# Substitutions in a nanobody modelled against a *Pinctada imbricata* helicase

Target, a DNA 3'-5' helicase from *Pinctada imbricata* (possibly a single domain): MTTVNMETGDIISQILSSFRLNITIKQEQKTIIDYILNKNDVFAVLTTGFGKSLLYTLIPKIQDKITGREHTALVISPLISLIKDQKDIMEKYGLSVLSTTDSKPADLRSDLSIVFATPEAATSTKWKVALQEKTNISLIVFDEAHCISSWGIDFRPEYRNMASIQSLFDVPNLAMTATSTEYI

Starting nanobody, numbered sequentially along the chain: QVQLQESGGGLVQAGGSLRLSCAASGNTISNYNVGWYRQAPGKERELVASILSIGGTLYADSVKGRFTISRDNAKNTVYLQMNSLKPEDTAVYYCAAQEDISSEAIIYSKGAMQYWGQGTQVTVSS

Predicted starting complex, target first:
Amino acid sequence: MTTVNMETGDIISQILSSFRLNITIKQEQKTIIDYILNKNDVFAVLTTGFGKSLLYTLIPKIQDKITGREHTALVISPLISLIKDQKDIMEKYGLSVLSTTDSKPADLRSDLSIVFATPEAATSTKWKVALQEKTNISLIVFDEAHCISSWGIDFRPEYRNMASIQSLFDVPNLAMTATSTEYI
Amino acid sequence: QVQLQESGGGLVQAGGSLRLSCAASGNTISNYNVGWYRQAPGKERELVASILSIGGTLYADSVKGRFTISRDNAKNTVYLQMNSLKPEDTAVYYCAAQEDISSEAIIYSKGAMQYWGQGTQVTVSS
């Protein structure tokens, strides 16, 4: 009974319709979603304007539909202004959203689809304990995660201590960075 | 659709160097994210280094500064230069590839490699 015989594309279309969005996702977005749904960590370098926020908007709702249970994406972002902008957009879609920039750990709930956190909050003992106790985290997202250099790709300094939050949850991680098209 | 063949393994004393080769056939290696993995007896296979289709590189913390991954498109081959070898580096080393030909994104997942070589043994004696 628990197995749903629906294509991921059909599920995505239903969710986009519920958001009142008349768009078709990119094949690259679907590839990332499929990797995450198969419990694989993903590192992605995406062009500016790619629509990367749609990924962490869609994935918890897809997981809800597949399992019949509520799921939360923990989205870690180094920029408070980005957090505020994204929270406003996600609430307009009708999502249940909380941000560490304007809430307290006691405000966390199991019905949240997205929790936005600064790196500092994500390493805070109070926030980590509350996230573990009060939410159903199924995905960790690192937004603006990497610096690309001639010798390799490294996490931003702000993400230096993320192992402590990563170890609390046995869930896939999605690390994203935006770049100009000359890098692709 | 791509076939991978590792070579260059062997026995080396601690502090020594080896260069592993991953020769690709059946497709152009630059269309792939390519990783070197290793598996010691009784341990899980772990990622050592990756080179992305666009040329960016990633390294496990345990090998940074000692290992260098590179690609030669003319020879359709990816290399792992291993310097300052330690007994802890002893393992079977595998080359693996994952197709990535998008114009809008580089998408890499170390757990979703599609094609694997047969492996080459590296043994580092103390």
């Amino acid at each position: 009974m628990t197995t749903v015989n629906m294509e991921t594309g059909d599920i995505i279309s239903q969710i986009l319709s519920s958001f009142r969005l008349n768009i078709t996702i990119k094949q690259e977005q679907k590839t990332i979603i499929d990797y995450i749904l198969n419990k694989n960590d993903v590192f992605a370098v995406l062009t500016t304007g790619f629509g990367k926020s749609l990924l962490y908007t869609l994935i918890p709702k897809i997981q809800d539909k597949i399992t019949g249970r509520e799921h939360t994406a923990l989205v870690i972002s180094p920029l408070i202004s980005l957090i505020k902008d994204q929270k406003d957009i996600m609430e307009k879609y009708g999502l249940s959203v909380l941000s560490t920039t304007d809430s307290k750990p006691a405000d966390l709930r199991s019905d949240l689809s997205i929790v936005f956190a600064t790196p500092e909050a994500a390493t805070s003992t109070k926030w980590k304990v509350a996230l573990q106790e009060k939410t159903n985290i199924s995905l960790i997202v690192f937004d603006e995660a990497h610096c690309i250099s001639s010798w390799g790709i490294d996490f931003r300094p702000e993400y230096r201590n993320m192992a402590s939050i990563q170890s609390l949850f046995d869930v896939p991680n999605l690390a994203m960075t935006a770049t100009s098209t000359e890098y692709i | 659709q791509v076939q991978l063949q590792e070579s260059g393994g062997g026995l080396v004393q601690a502090g020594g160097s080896l260069r592993l080769s991953c020769a690709a056939s059946g497709n152009t290696i630059s269309n792939y994210n390519v990783g070197w993995y290793r598996q010691a007896p009784g341990k899980e296979r772990e990622l050592v280094a990756s080179i992305l289709s666009i040329g960016g590189t990633l390294y496990a913390d345990s090998v940074k500064g000692r290992f260098t991954i590179s690609r030669d498109n003319a020879k359709n081959t990816v290399y792992l230069q291993m310097n300052s070898l330690k007994p802890e580096d002893t393992a079977v080393y595998y080359c693996a590839a994952q197709e990535d030909i998008s114009s809008e994104a580089i998408i890499y997942s170390k757990g979703a490699m599609q094609y694997w070589g047969q492996g080459t043994q590296v043994t580092v004696s103390s």

All structures and effects on binding were computed from a model of the interface, and none was measured.

## Ser103→Thr, Glu104→Ser, Lys110→Met

In the binder's CDR3, Glu104 formed a salt bridge with target Lys26, while Ser103 and Lys110 grazed target Ile184 and Asp41, respectively. When these substitutions were applied, predicted binding fell sharply. No reliable pose emerged. Losing the salt bridge was a plausible cause, and the starting design remained the incumbent.

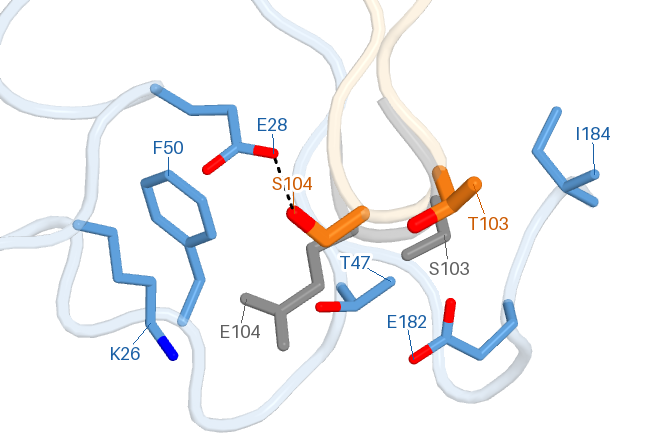
Glu104→Ser and Ser103→Thr near target Lys26, Thr47 and Phe50, with old side chains gray, new ones orange and target residues blue. In every panel, a dashed line is a polar contact in that particular model; the text goes by what most predictions agree on, which may be fewer bonds.

## Ala112→Val

CDR3 residue Ala112 rested against target Tyr35. With valine, the binder was predicted to hold the target about as firmly. The larger side chain also reached target Asn40, apparently to little benefit, and was not adopted.

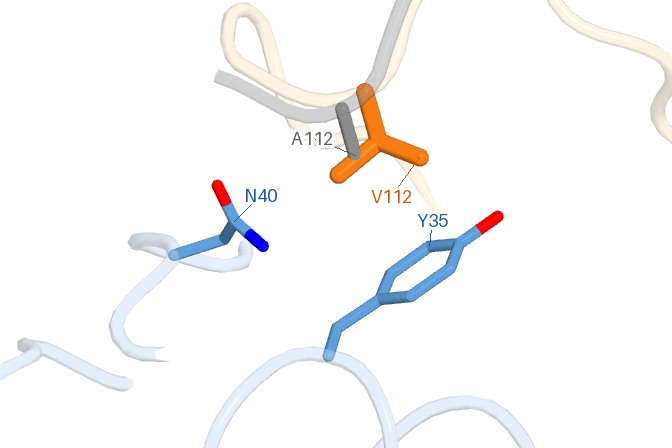
Ala112→Val beside target Tyr35 and Asn40.

## Gln98→Phe, Ile106→Val, Tyr108→Phe

Binder Ile106 and Tyr108 lay against target strand residues Val45 and Phe43, respectively, and paired with them through backbone hydrogen bonds. CDR3 residue Gln98 brushed target Tyr35. Benchmarked against the incumbent, this design ranked lower for predicted binding and was dropped. Its pose was uncertain, leaving the cause unresolved.

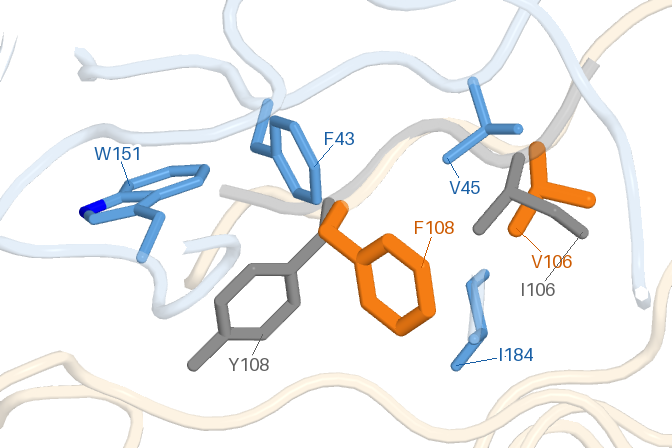
Tyr108→Phe and Ile106→Val near target Phe43 and Val45.

## Leu52→Met, Ile106→Leu, Ser109→Tyr

Binder Leu52, in CDR2, touched target Phe43, and Ile106 touched target Val45. Binder Ser109 sat against target Tyr35 and hydrogen-bonded to the backbone of target Asp41. Once these were replaced, predicted binding dropped steeply, and the incumbent stayed. The design could not be placed reliably. Tyrosine may have been too bulky to fill serine's role.

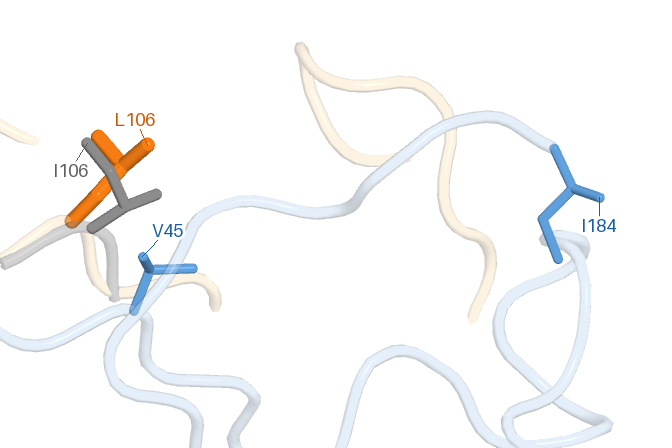
Ile106→Leu near target Val45 and Ile184.

## Ile106→Val, Tyr108→Phe, Ala112→Val

Binder Ile106 and Tyr108 paired with the target strand, and Ala112 met target Tyr35. With these substitutions, the binder was predicted to hold the target more firmly, and this design became the incumbent.

Both backbone bonds survived. Binder Val106 lost side-chain contact with target Val45, which binder Ile54 now touched, and Val112 reached target Asn40. Binder Thr57 and Leu58 lost their contacts with target Ile153. Valine and phenylalanine both suit strands, though neither substitution was isolated. Their success here suggested that Phe98 had caused the earlier decline.

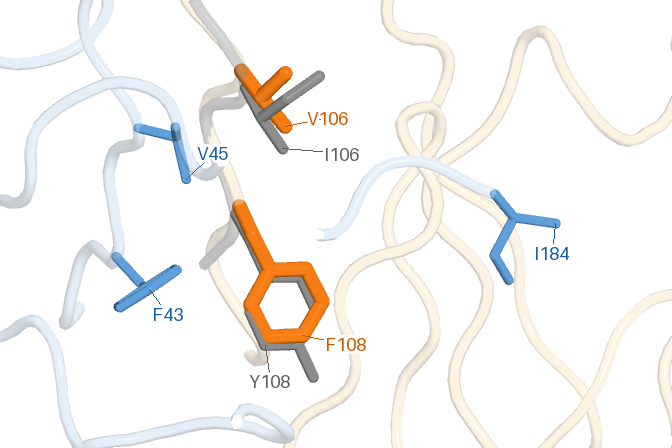
Ile106→Val and Tyr108→Phe beside target Val45 and Phe43.

## Gly56→Ile

CDR2 residue Gly56 had no consistent target contact. Compared with the incumbent, the isoleucine design ranked higher for predicted binding and replaced it. Ile56 settled against target Val45, probably covering hydrophobic surface that glycine could not reach.

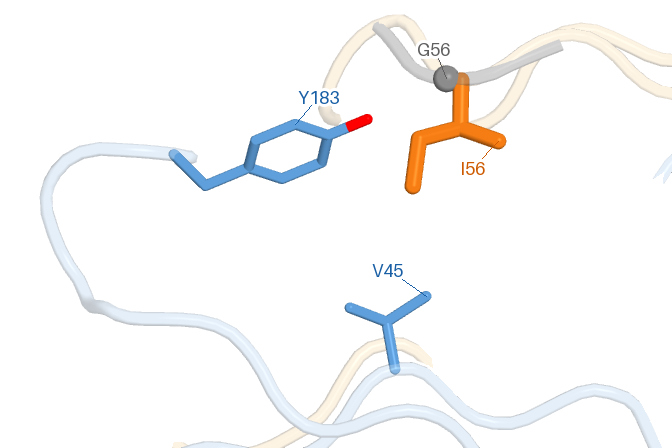
Gly56→Ile near target Val45 and Tyr183.

## Ile107→Asn

Binder Ile107 nestled against target helix residues Glu28, Thr31, Ile32 and Tyr35. When asparagine was introduced, predicted binding went far down, and isoleucine was retained. No dependable pose remained. A polar amide was probably a poor substitute for a hydrophobic anchor.

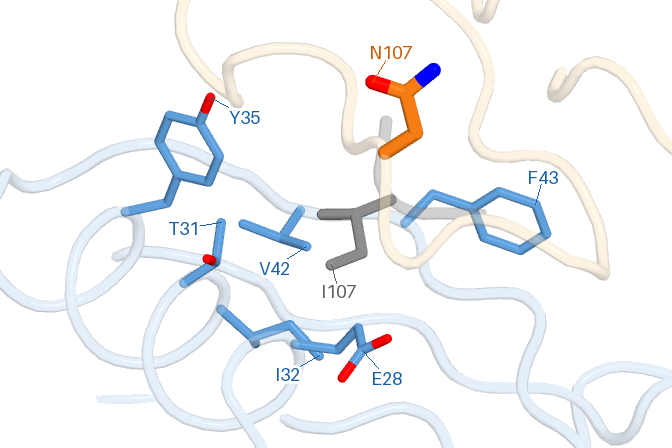
Ile107→Asn among target Glu28, Thr31, Ile32 and Tyr35.

## Ile54→Thr, Ser103→Glu, Phe108→Met

Binder Ile54 contacted target Val45 and Tyr183, Ser103 skimmed target Thr47 and Ile184, and Phe108 paired with target Phe43. With these replacements, the binder's predicted hold was much weaker, so the incumbent stood. The pose was unresolved. Loss of the aromatic ring or of isoleucine's hydrophobic surface may have contributed.

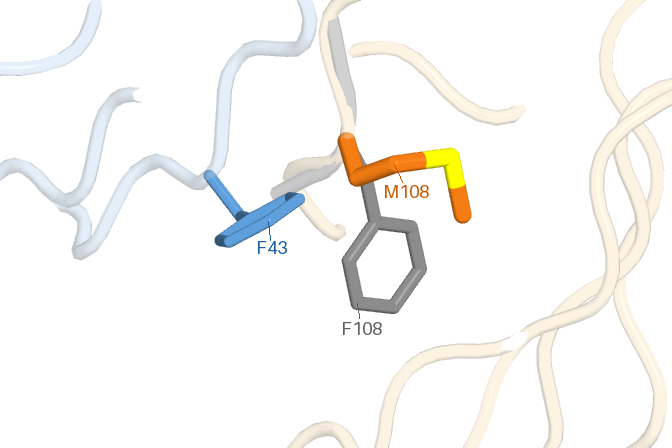
Phe108→Met beside target Phe43.

## Gln98→Leu, Asp100→Asn, Gln114→Asp

Of these CDR3 residues, only Gln98 met the target, lightly at Tyr35. Benchmarked against the incumbent, the design ranked higher for predicted binding and was carried forward.

Leu98 still only grazed target Tyr35, and the other two made no lasting contact. Binder Ile56 lost its contact with target Val45, and Phe108 its side-chain contact with target Phe43. The contacts did not explain the gain, which may have reflected loop conformation.

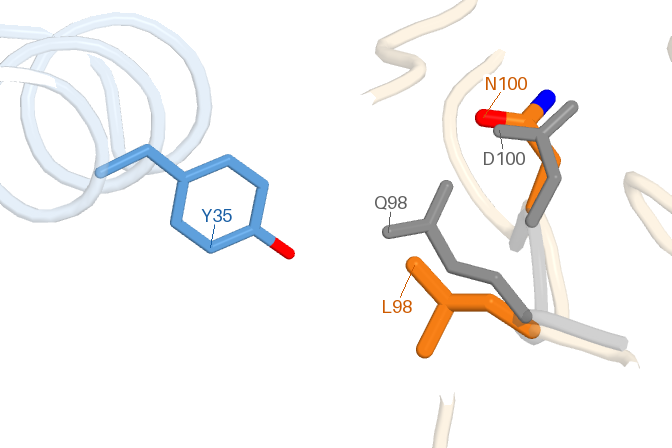
Gln98→Leu and Asp100→Asn, shown with target Tyr35.

## Ser103→Arg, Ser109→Ala, Val112→Leu

Binder Ser103 brushed target Thr47, Ser109 bonded to the backbone of target Asp41, and Val112 touched target Tyr35 and Asn40. When all three were changed, predicted binding fell heavily, and the design was discarded.

Leu112 kept valine's contacts, Arg103 added only glancing ones, and binder Ile56 regained target Val45. However, Ala109 lacked the hydroxyl needed to bond to target Asp41, and binder Glu104 came close to the like-charged target Glu28. Either could have been costly.

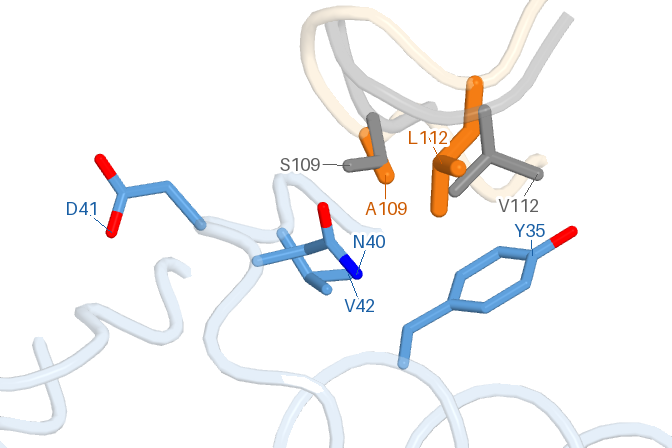
Ser109→Ala and Val112→Leu near target Tyr35, Asn40 and Asp41.

## Val112→Ala

Binder Val112 lay against target Tyr35 and Asn40. With alanine restored, the binder was predicted to hold the target about as firmly, and the incumbent kept valine. The pose shifted, the contact with target Asn40 disappeared, and binder Phe108 again leaned on target Phe43. Either small hydrophobic residue appeared sufficient.

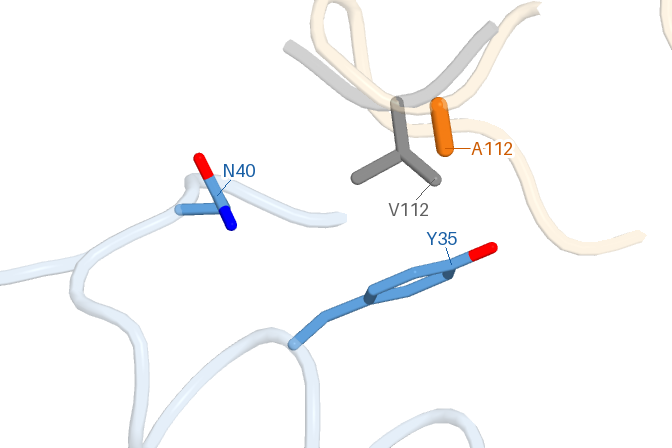
Val112→Ala beside target Tyr35 and Asn40.

## Leu58→Glu, Ser103→Arg, Glu104→Asn

In the incumbent, CDR2 residue Leu58 rested on target Trp151 and Ile153. Binder Ser103 grazed target Thr47, and Glu104 paired with target Lys26. This design ranked far below the incumbent for predicted binding and was rejected.

Glu58 left the hydrophobic patch and only skimmed target Ser149, while Arg103 made marginal contacts. Asn104 still met target Thr47 and Phe50 but could not form the salt bridge. The lost packing and charge pair were both plausible causes.

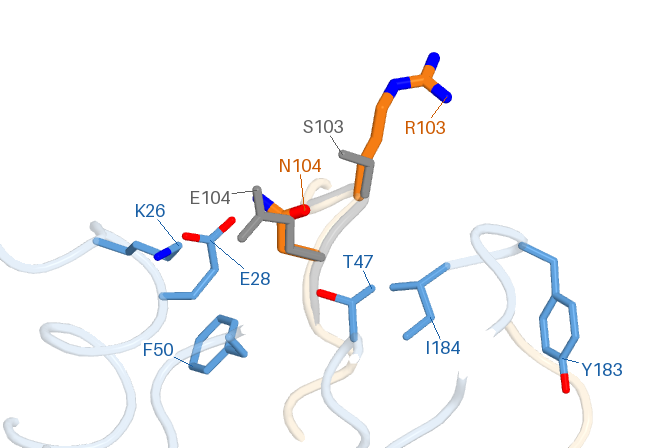
Glu104→Asn and Ser103→Arg near target Lys26, Glu28, Thr47 and Phe50.

## Phe108→Leu

Binder Phe108 paired with the backbone of target Phe43 and leaned on target Trp151. When leucine was substituted, predicted binding declined sharply, and phenylalanine was kept. The backbone bond persisted, but the Trp151 contact vanished, and binder Val112 lost target Asn40. Strand pairing apparently needed the support of an aromatic ring.

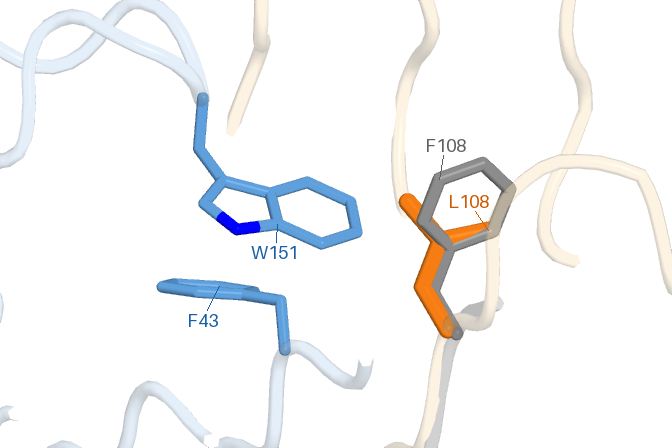
Phe108→Leu near target Phe43 and Trp151.

## Ile107→Tyr

Binder Ile107 sat against the target helix from Glu28 to Tyr35. With tyrosine, the binder was predicted to hold the target far less firmly, leaving the incumbent unchanged. Tyr107 retained these contacts and added target Ala44, so lost contacts did not explain the result. Together with the asparagine design, this suggested a site selective for both shape and hydrophobicity.

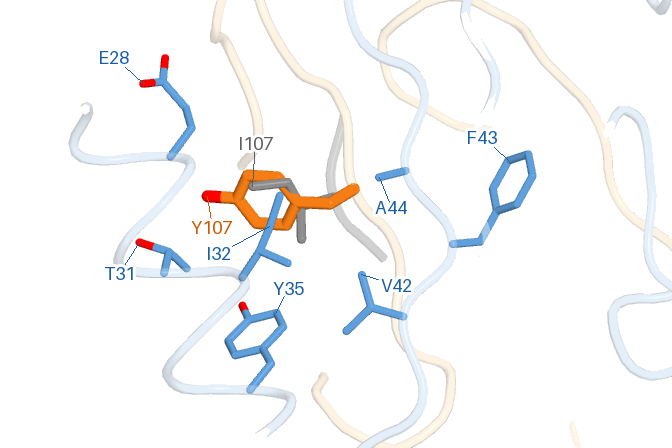
Ile107→Tyr among target Glu28, Thr31, Ile32, Tyr35 and Ala44.

## Glu104→Ile, Gly111→Tyr, Val112→Trp

Binder Glu104 formed the salt bridge to target Lys26, Gly111 brushed target Asn40, and Val112 touched target Tyr35 and Asn40. Set against the incumbent, the design ranked much lower for predicted binding and was abandoned. It had no trustworthy pose. Removing the charge or crowding the loop with two aromatic residues could have been responsible.

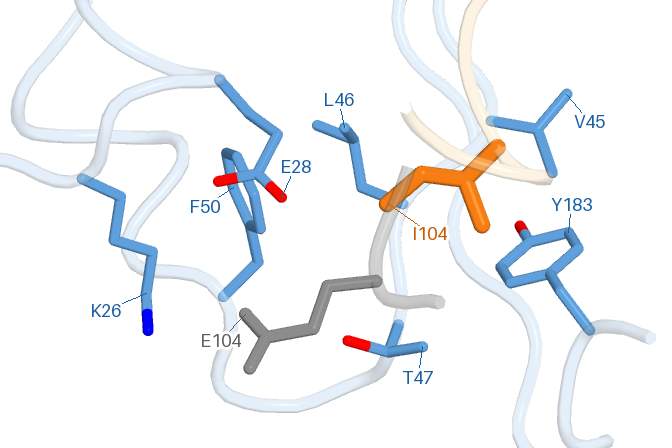
Glu104→Ile, overlaid on the incumbent's pose, near target Lys26, Thr47 and Phe50.

## Leu58→Phe, Ala105→Asp, Ile107→Trp

Binder Leu58 touched target Trp151 and Ile153, Ala105 met target Glu28 and Phe50, and Ile107 lay on the target helix. After these substitutions, predicted binding went far down, and the incumbent remained. The binding mode was uncertain. Asp105 may have been repelled by target Glu28, and Trp107 may have been too large.

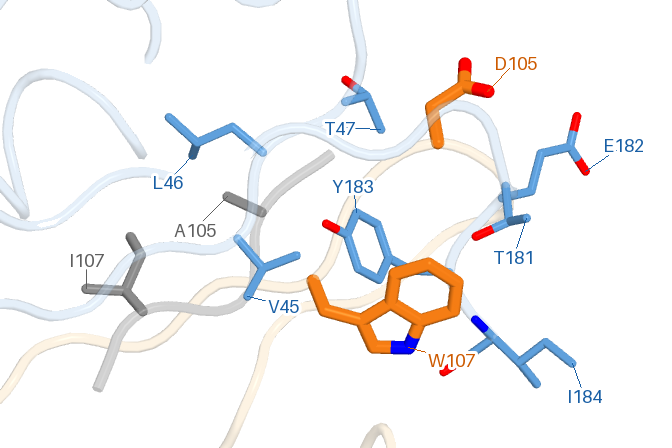
Ile107→Trp and Ala105→Asp, overlaid on the incumbent's pose, with target Val45, Leu46, Thr47 and Tyr183.

## Ile54→Leu, Leu58→Trp, Ser103→Met

Binder Ile54 contacted target Val45, Leu58 covered target Trp151 and Ile153, and Ser103 grazed target Thr47. With these substitutions, the binder's predicted grip was much looser, and none was kept.

Leu54 moved to target Ile184, while Met103 remained peripheral. Trp58 hydrogen-bonded to the backbone of target Ser150 and Trp151 but traded target Ile153 for Gly152. The new bonds perhaps failed to offset the displaced hydrophobic contacts.

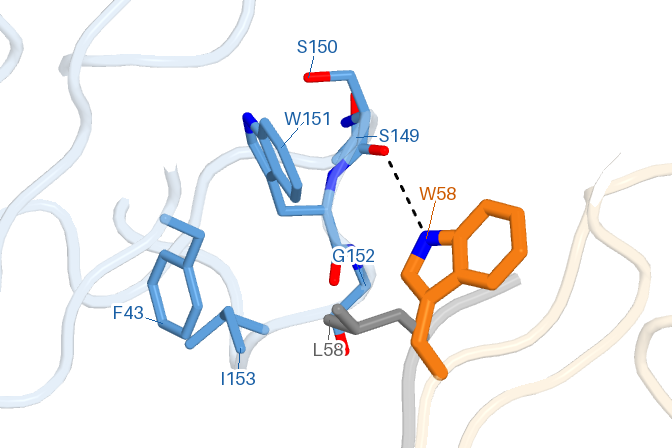
Leu58→Trp near target Ser150, Trp151, Gly152 and Ile153.

## Leu52→Arg, Ala105→Met, Ile107→Met

Binder Leu52 rested on target Phe43, Ala105 on target Glu28 and Phe50, and Ile107 on the target helix. Benchmarked against the incumbent, the design ranked far lower for predicted binding and was set aside. No credible pose was obtained. A charge beside target Phe43, or flexible methionines replacing compact residues, may have disrupted the fit.

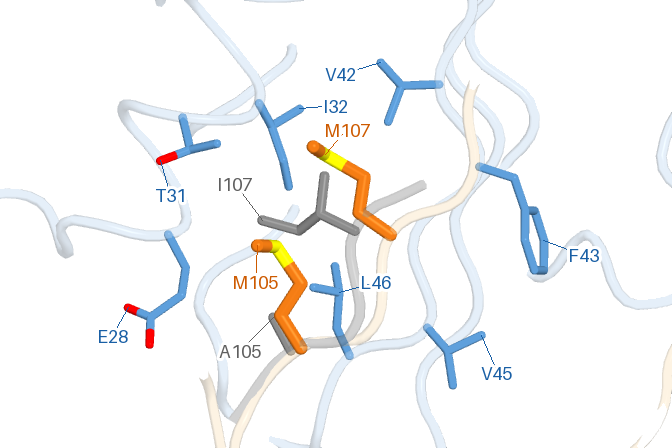
Ile107→Met and Ala105→Met near target Glu28, Thr31, Ile32 and Val45.

## The resulting design

The best design carried Gly56→Ile, Gln98→Leu, Asp100→Asn, Ile106→Val, Tyr108→Phe, Ala112→Val and Gln114→Asp. It ranked far above the start for predicted binding, with a confidently modelled interface.

Final sequence: QVQLQESGGGLVQAGGSLRLSCAASGNTISNYNVGWYRQAPGKERELVASILSIGITLYADSVKGRFTISRDNAKNTVYLQMNSLKPEDTAVYYCAALENISSEAVIFSKGVMDYWGQGTQVTVSS

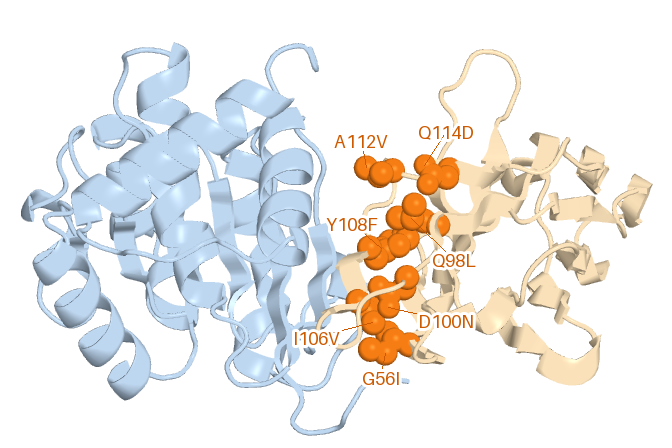
The final complex, with the target pale blue, the binder pale orange and side chains that differ from the start as orange spheres.

## What the predictions favored

The predictions favored a CDR3 that paired its backbone, at binder positions 104, 106 and 108, with target Thr47, Val45 and Phe43. The clearest side-chain preferences were isoleucine at binder position 107, against the target helix, and an aromatic ring at 108, near target Phe43 and Trp151. Asparagine or tyrosine at 107 and leucine at 108 were each strongly disfavored on their own.

Combined substitutions gave weaker support for keeping binder Glu104 opposite target Lys26, a small Ala105 and Val106, and the Ser109 hydroxyl directed at target Asp41. Binder Ser102, hydrogen-bonded to target Glu28, was never varied. Position 112 accepted alanine or valine.

In CDR2, the favored residues were aliphatic: Leu52 at target Phe43, Ile54 at target Val45 and Leu58 at target Trp151 and Ile153. Isoleucine also improved on glycine at binder position 56, although its contact did not persist. Designs that put charges or bulky rings at the binder's aliphatic contact positions, or replaced its Ser103, all had much weaker predicted binding, even when they gained contacts.